The binder covered a surface of Burkholderia acyl carrier protein formed by a helix and a neighbouring, largely looped stretch, where exposed phenylalanines and a methionine lay among acidic side chains. All structures and binding effects described here were predicted by computation, and none was measured in the laboratory.

Target sequence: MTDTRAGEGMELAAILARVRDALVEFNDDADLAELGNEDSLSDTLESFTHFAFLMSLEEKFNLTIPDHEFTFSKMGTLAAIARVLSRYAKSGPDA

Starting design, a 70-residue minibinder: NNSGKMTPEEKLEKIEYMQRKFVSFIESLVEEKIEEAEELTLEVIEELVKQVKKDTPNFIEYIIKFLEEN

Co-folded model of the target and the binder:
């Protein structure tokens, strides 16, 4: 018994799909289309490219990620990135 | 401006924000590489230095592009 309301956080699956699409577009590399959700980005992306991609996600999602989560270790896979993004969309702007 | 261009002060704040994020990312990368190594050897240190030296000019270019676009 739940009705969908606008303004609730985005679904994790939708966020993950958008993150994957953004990565493919950002780097225009066919290997990135095949990257698994739990595969380490450091095996595929140079470190600066990884950083720049994360910065682009803040703009695309219109979110601010706290410094302590905007890290190499916490945003090292597509799935991890999506979970971090989901946390701030789900927390809502009330805070 | 008729398309929402940033003021000089807003640009400076954004650059400072971008620099803070870059530092947070790089520090985490260094920490992870050290933790993955069982021992902090010269080889591990040389790889870290090489990686950081590569990232710094790229970050400068990133800032330059931001200024050119805004």

The binder met this surface with its first and second helices. Each step mutated the parent sequence, meaning the best design up to that point, and mutations were carried forward only if they improved predicted binding.

Step 1 tried Lys14→Arg on the binder's first helix. Were it adopted, the target was predicted to be held about as tightly as before. The lysine had made no lasting contact, and the arginine only grazed target Met55 and Glu59, apparently too lightly to matter. The starting design remained the parent sequence.

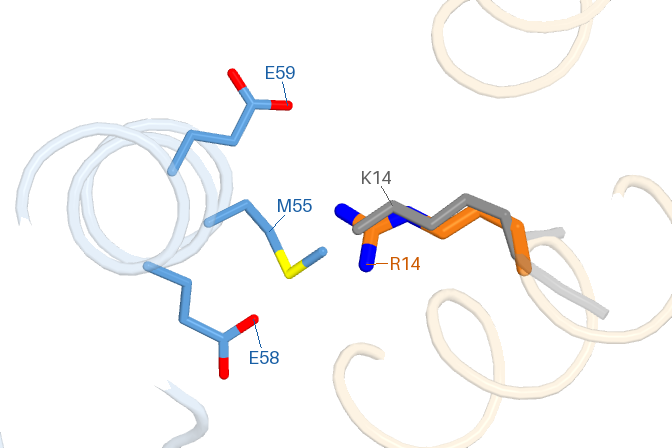
Lys14→Arg near target Met55, Glu58 and Glu59, with the old side chain in gray, the new one in orange and target residues in blue. Each close-up shows one of several predicted models, with close polar atoms joined by dashes; the text goes by what most predictions agree on, which may be fewer bonds.

Step 2 combined Tyr17→Phe, Lys21→Tyr and Asp55→Leu. Compared with the parent sequence, this binder showed a large loss of predicted affinity. On the first helix, Tyr17 had hydrogen-bonded to target Glu58, and Lys21 had formed a salt bridge with target Asp67. On the second, Asp55 had hydrogen-bonded to target Ser47 and the Phe48 backbone. The mutations removed the groups responsible, but the variant could not be placed reliably on the target, so its contacts were unknown.

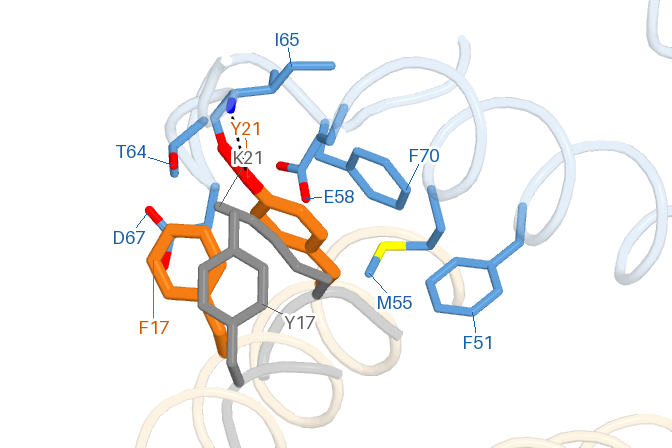
Lys21→Tyr and Tyr17→Phe, with target residues including Met55, Glu58 and Asp67.

In step 3, Asn58→Ile on the second helix gave a variant predicted to be a weaker binder than the parent sequence. Both side chains rested against target Phe48, so the local contact did not explain the result. Among shifts elsewhere, binder Ser24 lost its hydrogen bonds to the backbone of target Asp67 and Phe70, which may have contributed.

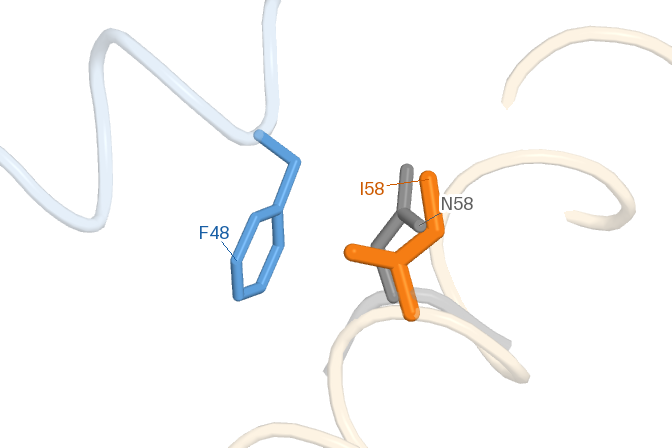
Asn58→Ile beside target Phe48.

Step 4 introduced Phe22→Tyr, Glu32→Met and Phe59→Val. With these adopted, the target was expected to be held far more weakly. Binder Phe22 and Phe59, one from each helix, had both packed against target Phe48 and Phe51. Tyr22 kept only Phe51 and Val59 only Phe48, while Met32 lay against target Phe72 as the glutamate had. A thinner aromatic cluster was a plausible cause, though no single mutation could be blamed.

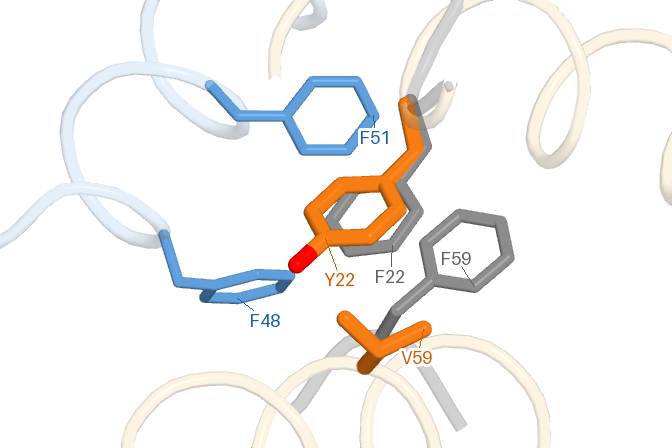
Phe22→Tyr and Phe59→Val with target Phe48 and Phe51.

In step 5, the binder carrying Asp55→Asn showed a loss of computed affinity relative to the parent sequence. The amide preserved the hydrogen bonds to target Ser47 and the Phe48 backbone, though a neutral group may accept such bonds less strongly than a carboxylate. Farther away, binder Ser24 and Ser28 lost some of their bonding to the target backbone.

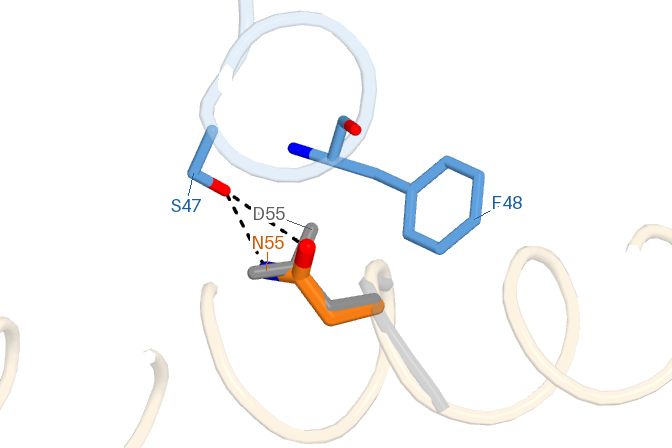
Asp55→Asn with target Ser47 and Phe48.

Step 6 made Arg20→Met, Lys54→Arg and Phe59→Trp, and this variant was modelled as a much weaker binder than the parent sequence. Met20 gave up the arginine's salt bridge to target Asp67, and Arg54 only brushed target Glu46, with which the lysine had paired. Trp59 still reached target Phe48 and Phe51. The lost charge pairs offered an explanation, but their effect could not be separated from that of the bulkier ring.

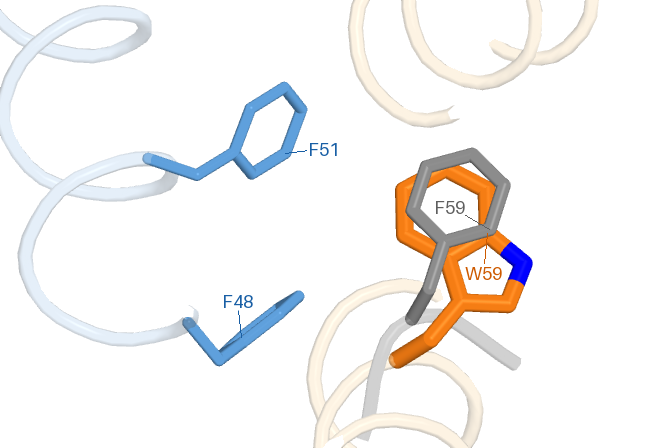
Phe59→Trp with target Phe48 and Phe51.

Step 7 tested Lys21→Phe alone. Were it kept, the predicted hold on the target would be far weaker. The lysine had laid its hydrocarbon stem against target Met55 and Phe70, while its amine paired with Asp67 and hydrogen-bonded to the Ile65 backbone. Phenylalanine touched target Asp67 and Phe70 but could make neither polar bond, suggesting that the site needed a charged tip as well as packing.

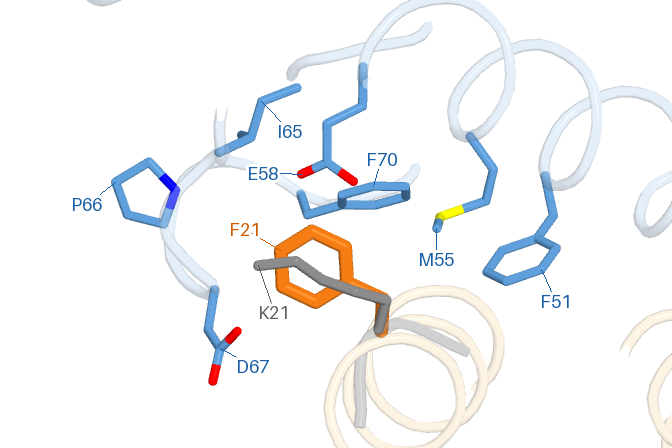
Lys21→Phe among target residues including Met55, Ile65, Asp67 and Phe70.

Step 8 brought together Phe22→Glu, Asn58→Asp and Phe59→Leu. Against the parent sequence, predicted affinity fell steeply. Binder position 22 lost target Phe48 and position 59 lost target Phe51, while Asp58 stayed against Phe48. Besides thinning the packing, the set put carboxylates beside nonpolar rings on an acidic target, where shedding their water was probably costly.

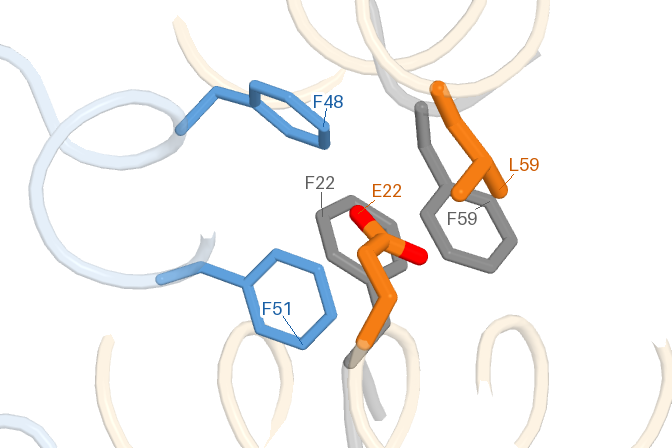
Phe22→Glu and Phe59→Leu with target Phe48 and Phe51.

In step 9, the second-helix variant Gln51→Leu was predicted to be about as effective a binder as the parent sequence, and was not retained. The glutamine had packed against target Ser47 and hydrogen-bonded to it, whereas leucine hardly reached it. That bond seemed to be worth little, perhaps because water could substitute for it.

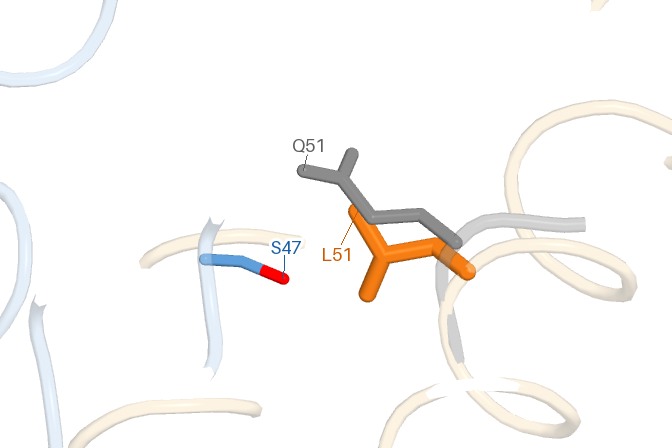
Gln51→Leu beside target Ser47.

Step 10 tried Arg20→Tyr on the first helix. If it were adopted, the target was expected to be held more weakly. Tyrosine still lay against target Asp67, but offered a hydrogen bond in place of the salt bridge. Binder Ser24 and Ser28 also lost bonds to the target backbone, and new salt bridges from binder Lys14 and Lys21 apparently did not compensate.

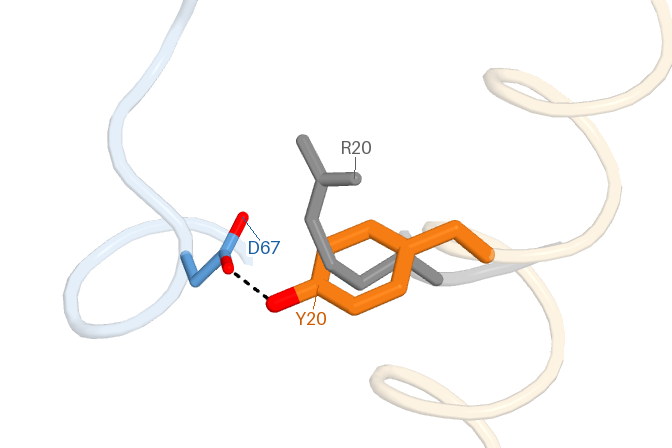
Arg20→Tyr beside target Asp67.

In step 11, the binder carrying Phe25→Leu, Leu29→Phe and Asp55→Ser showed lower predicted affinity than the parent sequence. Binder Phe25 had nestled among target His50, Phe51, Leu54, Thr71 and Phe72; leucine picked up Phe70 but lost His50 and Leu54. Phe29 maintained the contact with target Phe72, while the short Ser55 no longer hydrogen-bonded to target Ser47 or Phe48. Losses on either helix could have been responsible.

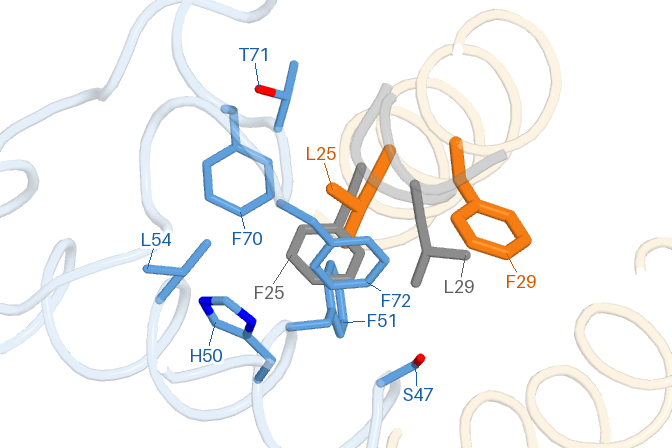
Phe25→Leu and Leu29→Phe, with target residues including His50, Phe51, Leu54 and Phe72.

Step 12 combined Lys14→Arg, Tyr17→His and Asn58→Leu. As a variant of the parent sequence, this was predicted to be a stronger binder. Arg14 now formed a salt bridge with target Glu59. His17 kept the hydrogen bond to target Glu58 while giving up the tyrosine's packing against Met55, Glu58 and Thr64. Leu58 lay on target Phe48 as asparagine had, offering the ring a more nonpolar partner. Since Lys14→Arg alone had made little difference, the gain presumably depended on the other mutations or on the combination. All three entered the new parent sequence.

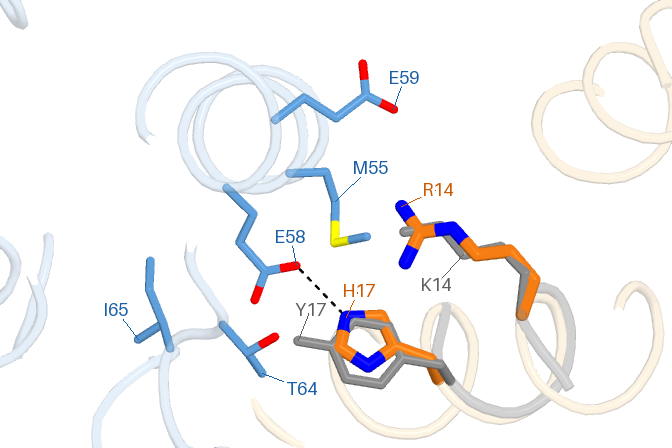
Tyr17→His and Lys14→Arg, with target residues including Met55, Glu58, Glu59 and Thr64.

Step 13 placed Ser24→Asp on the first helix. With it adopted, the modelled hold on the target would be far weaker. The serine had hydrogen-bonded to the backbone of target Asp67 and Phe70. Aspartate lost those bonds and brought its negative charge close to that of Asp67, a likely source of repulsion.

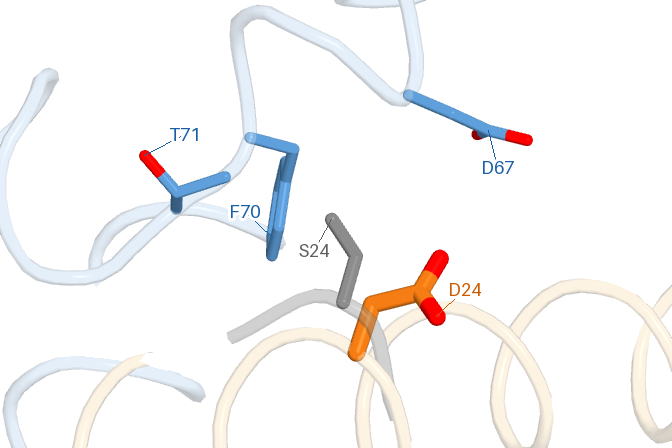
Ser24→Asp with target Asp67, Phe70 and Thr71.

In step 14, the binder carrying Pro57→Ala showed a gain in predicted affinity over the parent sequence. Neither residue made a persistent contact with the target, so the contacts gave no explanation. Position 57 lay in the second helix, just ahead of binder Leu58 and Phe59, and alanine, which suits helices better than proline, may have steadied that segment. The mutation joined the parent sequence.

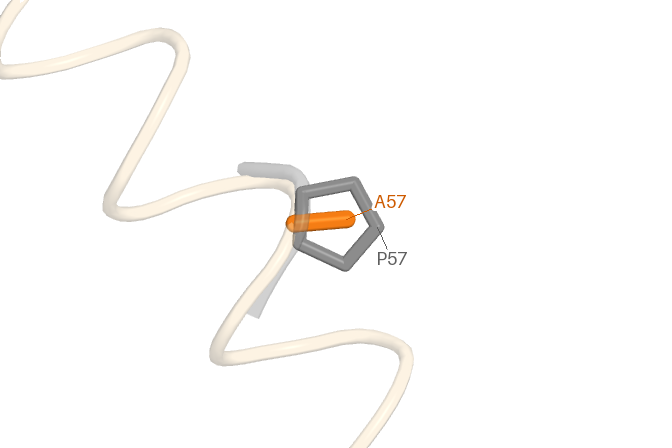
Pro57→Ala, with no target residue near enough to be drawn.

In step 15, the first-helix variant Ser28→Met was computed to be a much weaker binder than the parent sequence. The serine had fitted against target Thr71 and Phe72, hydrogen-bonding to the backbone of Phe72 and Ser73 and to the Ser73 side chain. Methionine retained only the packing against Thr71. Binder Arg20 and Ser24 also lost their polar bonds, as though the longer side chain had shifted the helix.

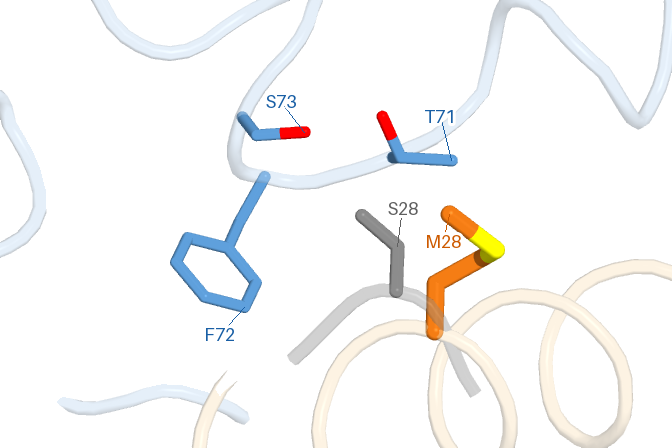
Ser28→Met with target Thr71, Phe72 and Ser73.

Step 16 tried Ser28→Gly at the same position. Were it adopted, the target was predicted to be held more weakly. Glycine only skimmed target Thr71 and Phe72 and made none of the serine's hydrogen bonds. The penalty was milder than for methionine, suggesting that losing the hydroxyl had one cost and adding bulk another.

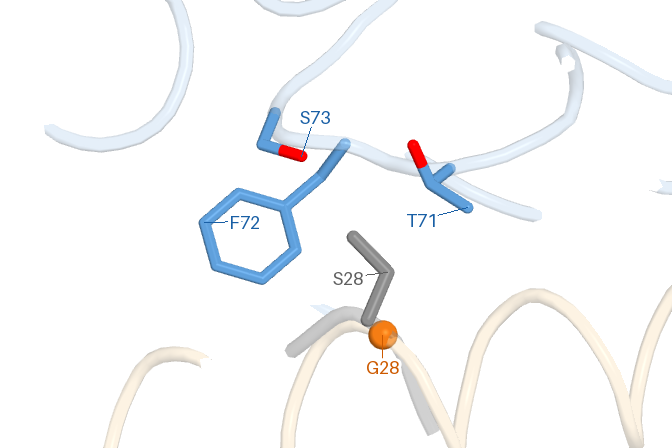
Ser28→Gly with target Thr71, Phe72 and Ser73.

Step 17 introduced Ser24→Ile, Phe25→Gln and Glu32→Arg along the first helix. In comparison with the parent sequence, the binder lost predicted affinity. Ile24 touched target Asp67 without the serine's hydrogen bonds, Gln25 gained target Phe70 but lost His50, Leu54 and Thr71, and Arg32 stayed against target Phe72. Positions 24 and 25 looked the likelier causes, although this step did not isolate them.

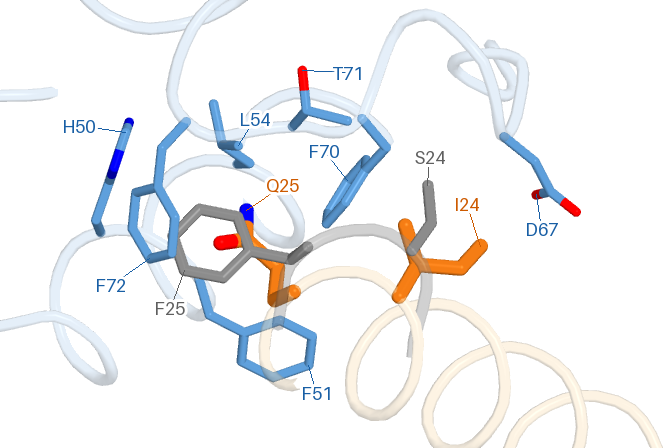
Phe25→Gln and Ser24→Ile, with target residues including Phe51, Asp67, Phe70 and Phe72.

Step 18 made Arg20→Ala, Phe22→Leu and Leu29→Val, giving a variant expected to bind far more weakly than the parent sequence. Ala20 could not form the salt bridge to target Asp67. Leu22 still met target Phe48 and Phe51, and Val29 still met target Phe72, but both side chains were smaller. The missing charge and the reduced nonpolar surface may each have contributed.

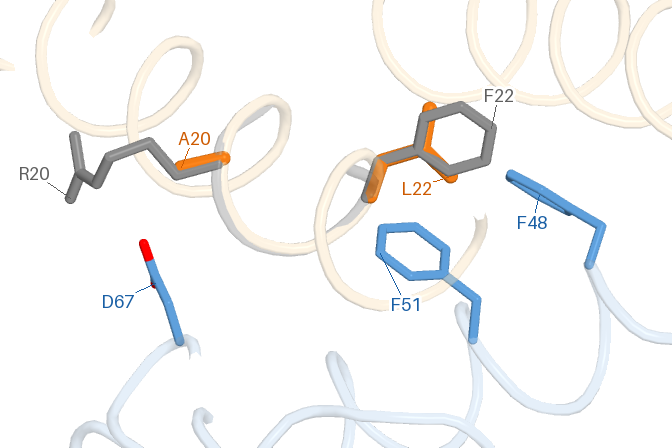
Phe22→Leu and Arg20→Ala with target Phe48, Phe51 and Asp67.

Step 19 tested Phe25→Leu by itself. With it in place, the target was predicted to be held far more weakly. As in step 11, leucine reached target Phe70 but lost His50 and Leu54, and here binder Ser28 also lost its packing against target Phe72 and its hydrogen bonds to Ser73. The phenyl ring thus appeared to span the target's helix and loop in a way leucine could not. Why the loss was milder in step 11, with other mutations and an earlier parent sequence, remained unclear.

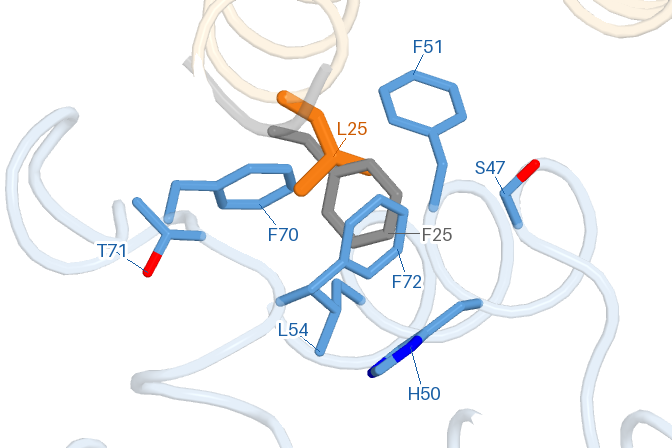
Phe25→Leu among target residues including His50, Phe51, Leu54, Phe70 and Phe72.

The best design overall came from step 14. It carried Lys14→Arg, Tyr17→His, Pro57→Ala and Asn58→Leu, had a confidently modelled interface, and was predicted to bind more tightly than the starting design.

Final sequence: NNSGKMTPEEKLERIEHMQRKFVSFIESLVEEKIEEAEELTLEVIEELVKQVKKDTALFIEYIIKFLEEN

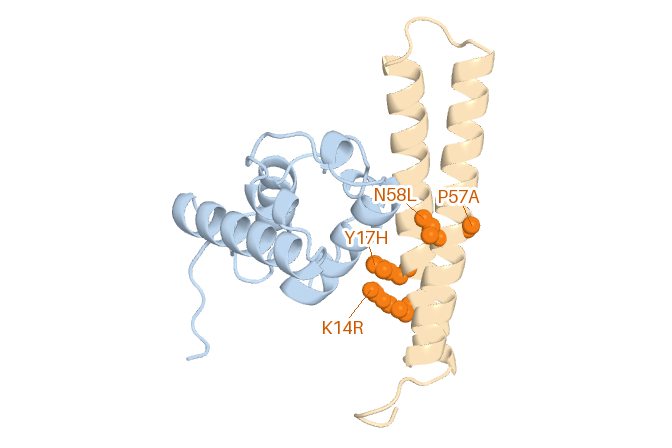
The whole final complex, with the target in pale blue, the binder in pale orange and side chains that differ from the start as orange spheres.

Taken together, the predictions favored a binder with an aromatic centre: Phe25 reaching from target His50 and Leu54 across to Phe72, and Phe22 and Phe59 against target Phe48 and Phe51, although the latter pair were only mutated alongside other positions. They favored small hydroxyl side chains at binder positions 24 and 28 for bonding to the target backbone, and aspartate at 55 beside target Ser47. Positive charge was preferred opposite the acidic residues, most clearly binder Lys21 and Arg20 at target Asp67, and less certainly Lys54 at target Glu46. Binder Arg14, His17 and Leu58 were favored as a set, alanine was preferred to proline at 57, and position 51 tolerated leucine. The predictions argued against negative charge at binder position 24, either bulk or glycine at 28, isoleucine at 58, neutral replacements at 20, 21 or 55, and smaller or more polar side chains in the aromatic centre.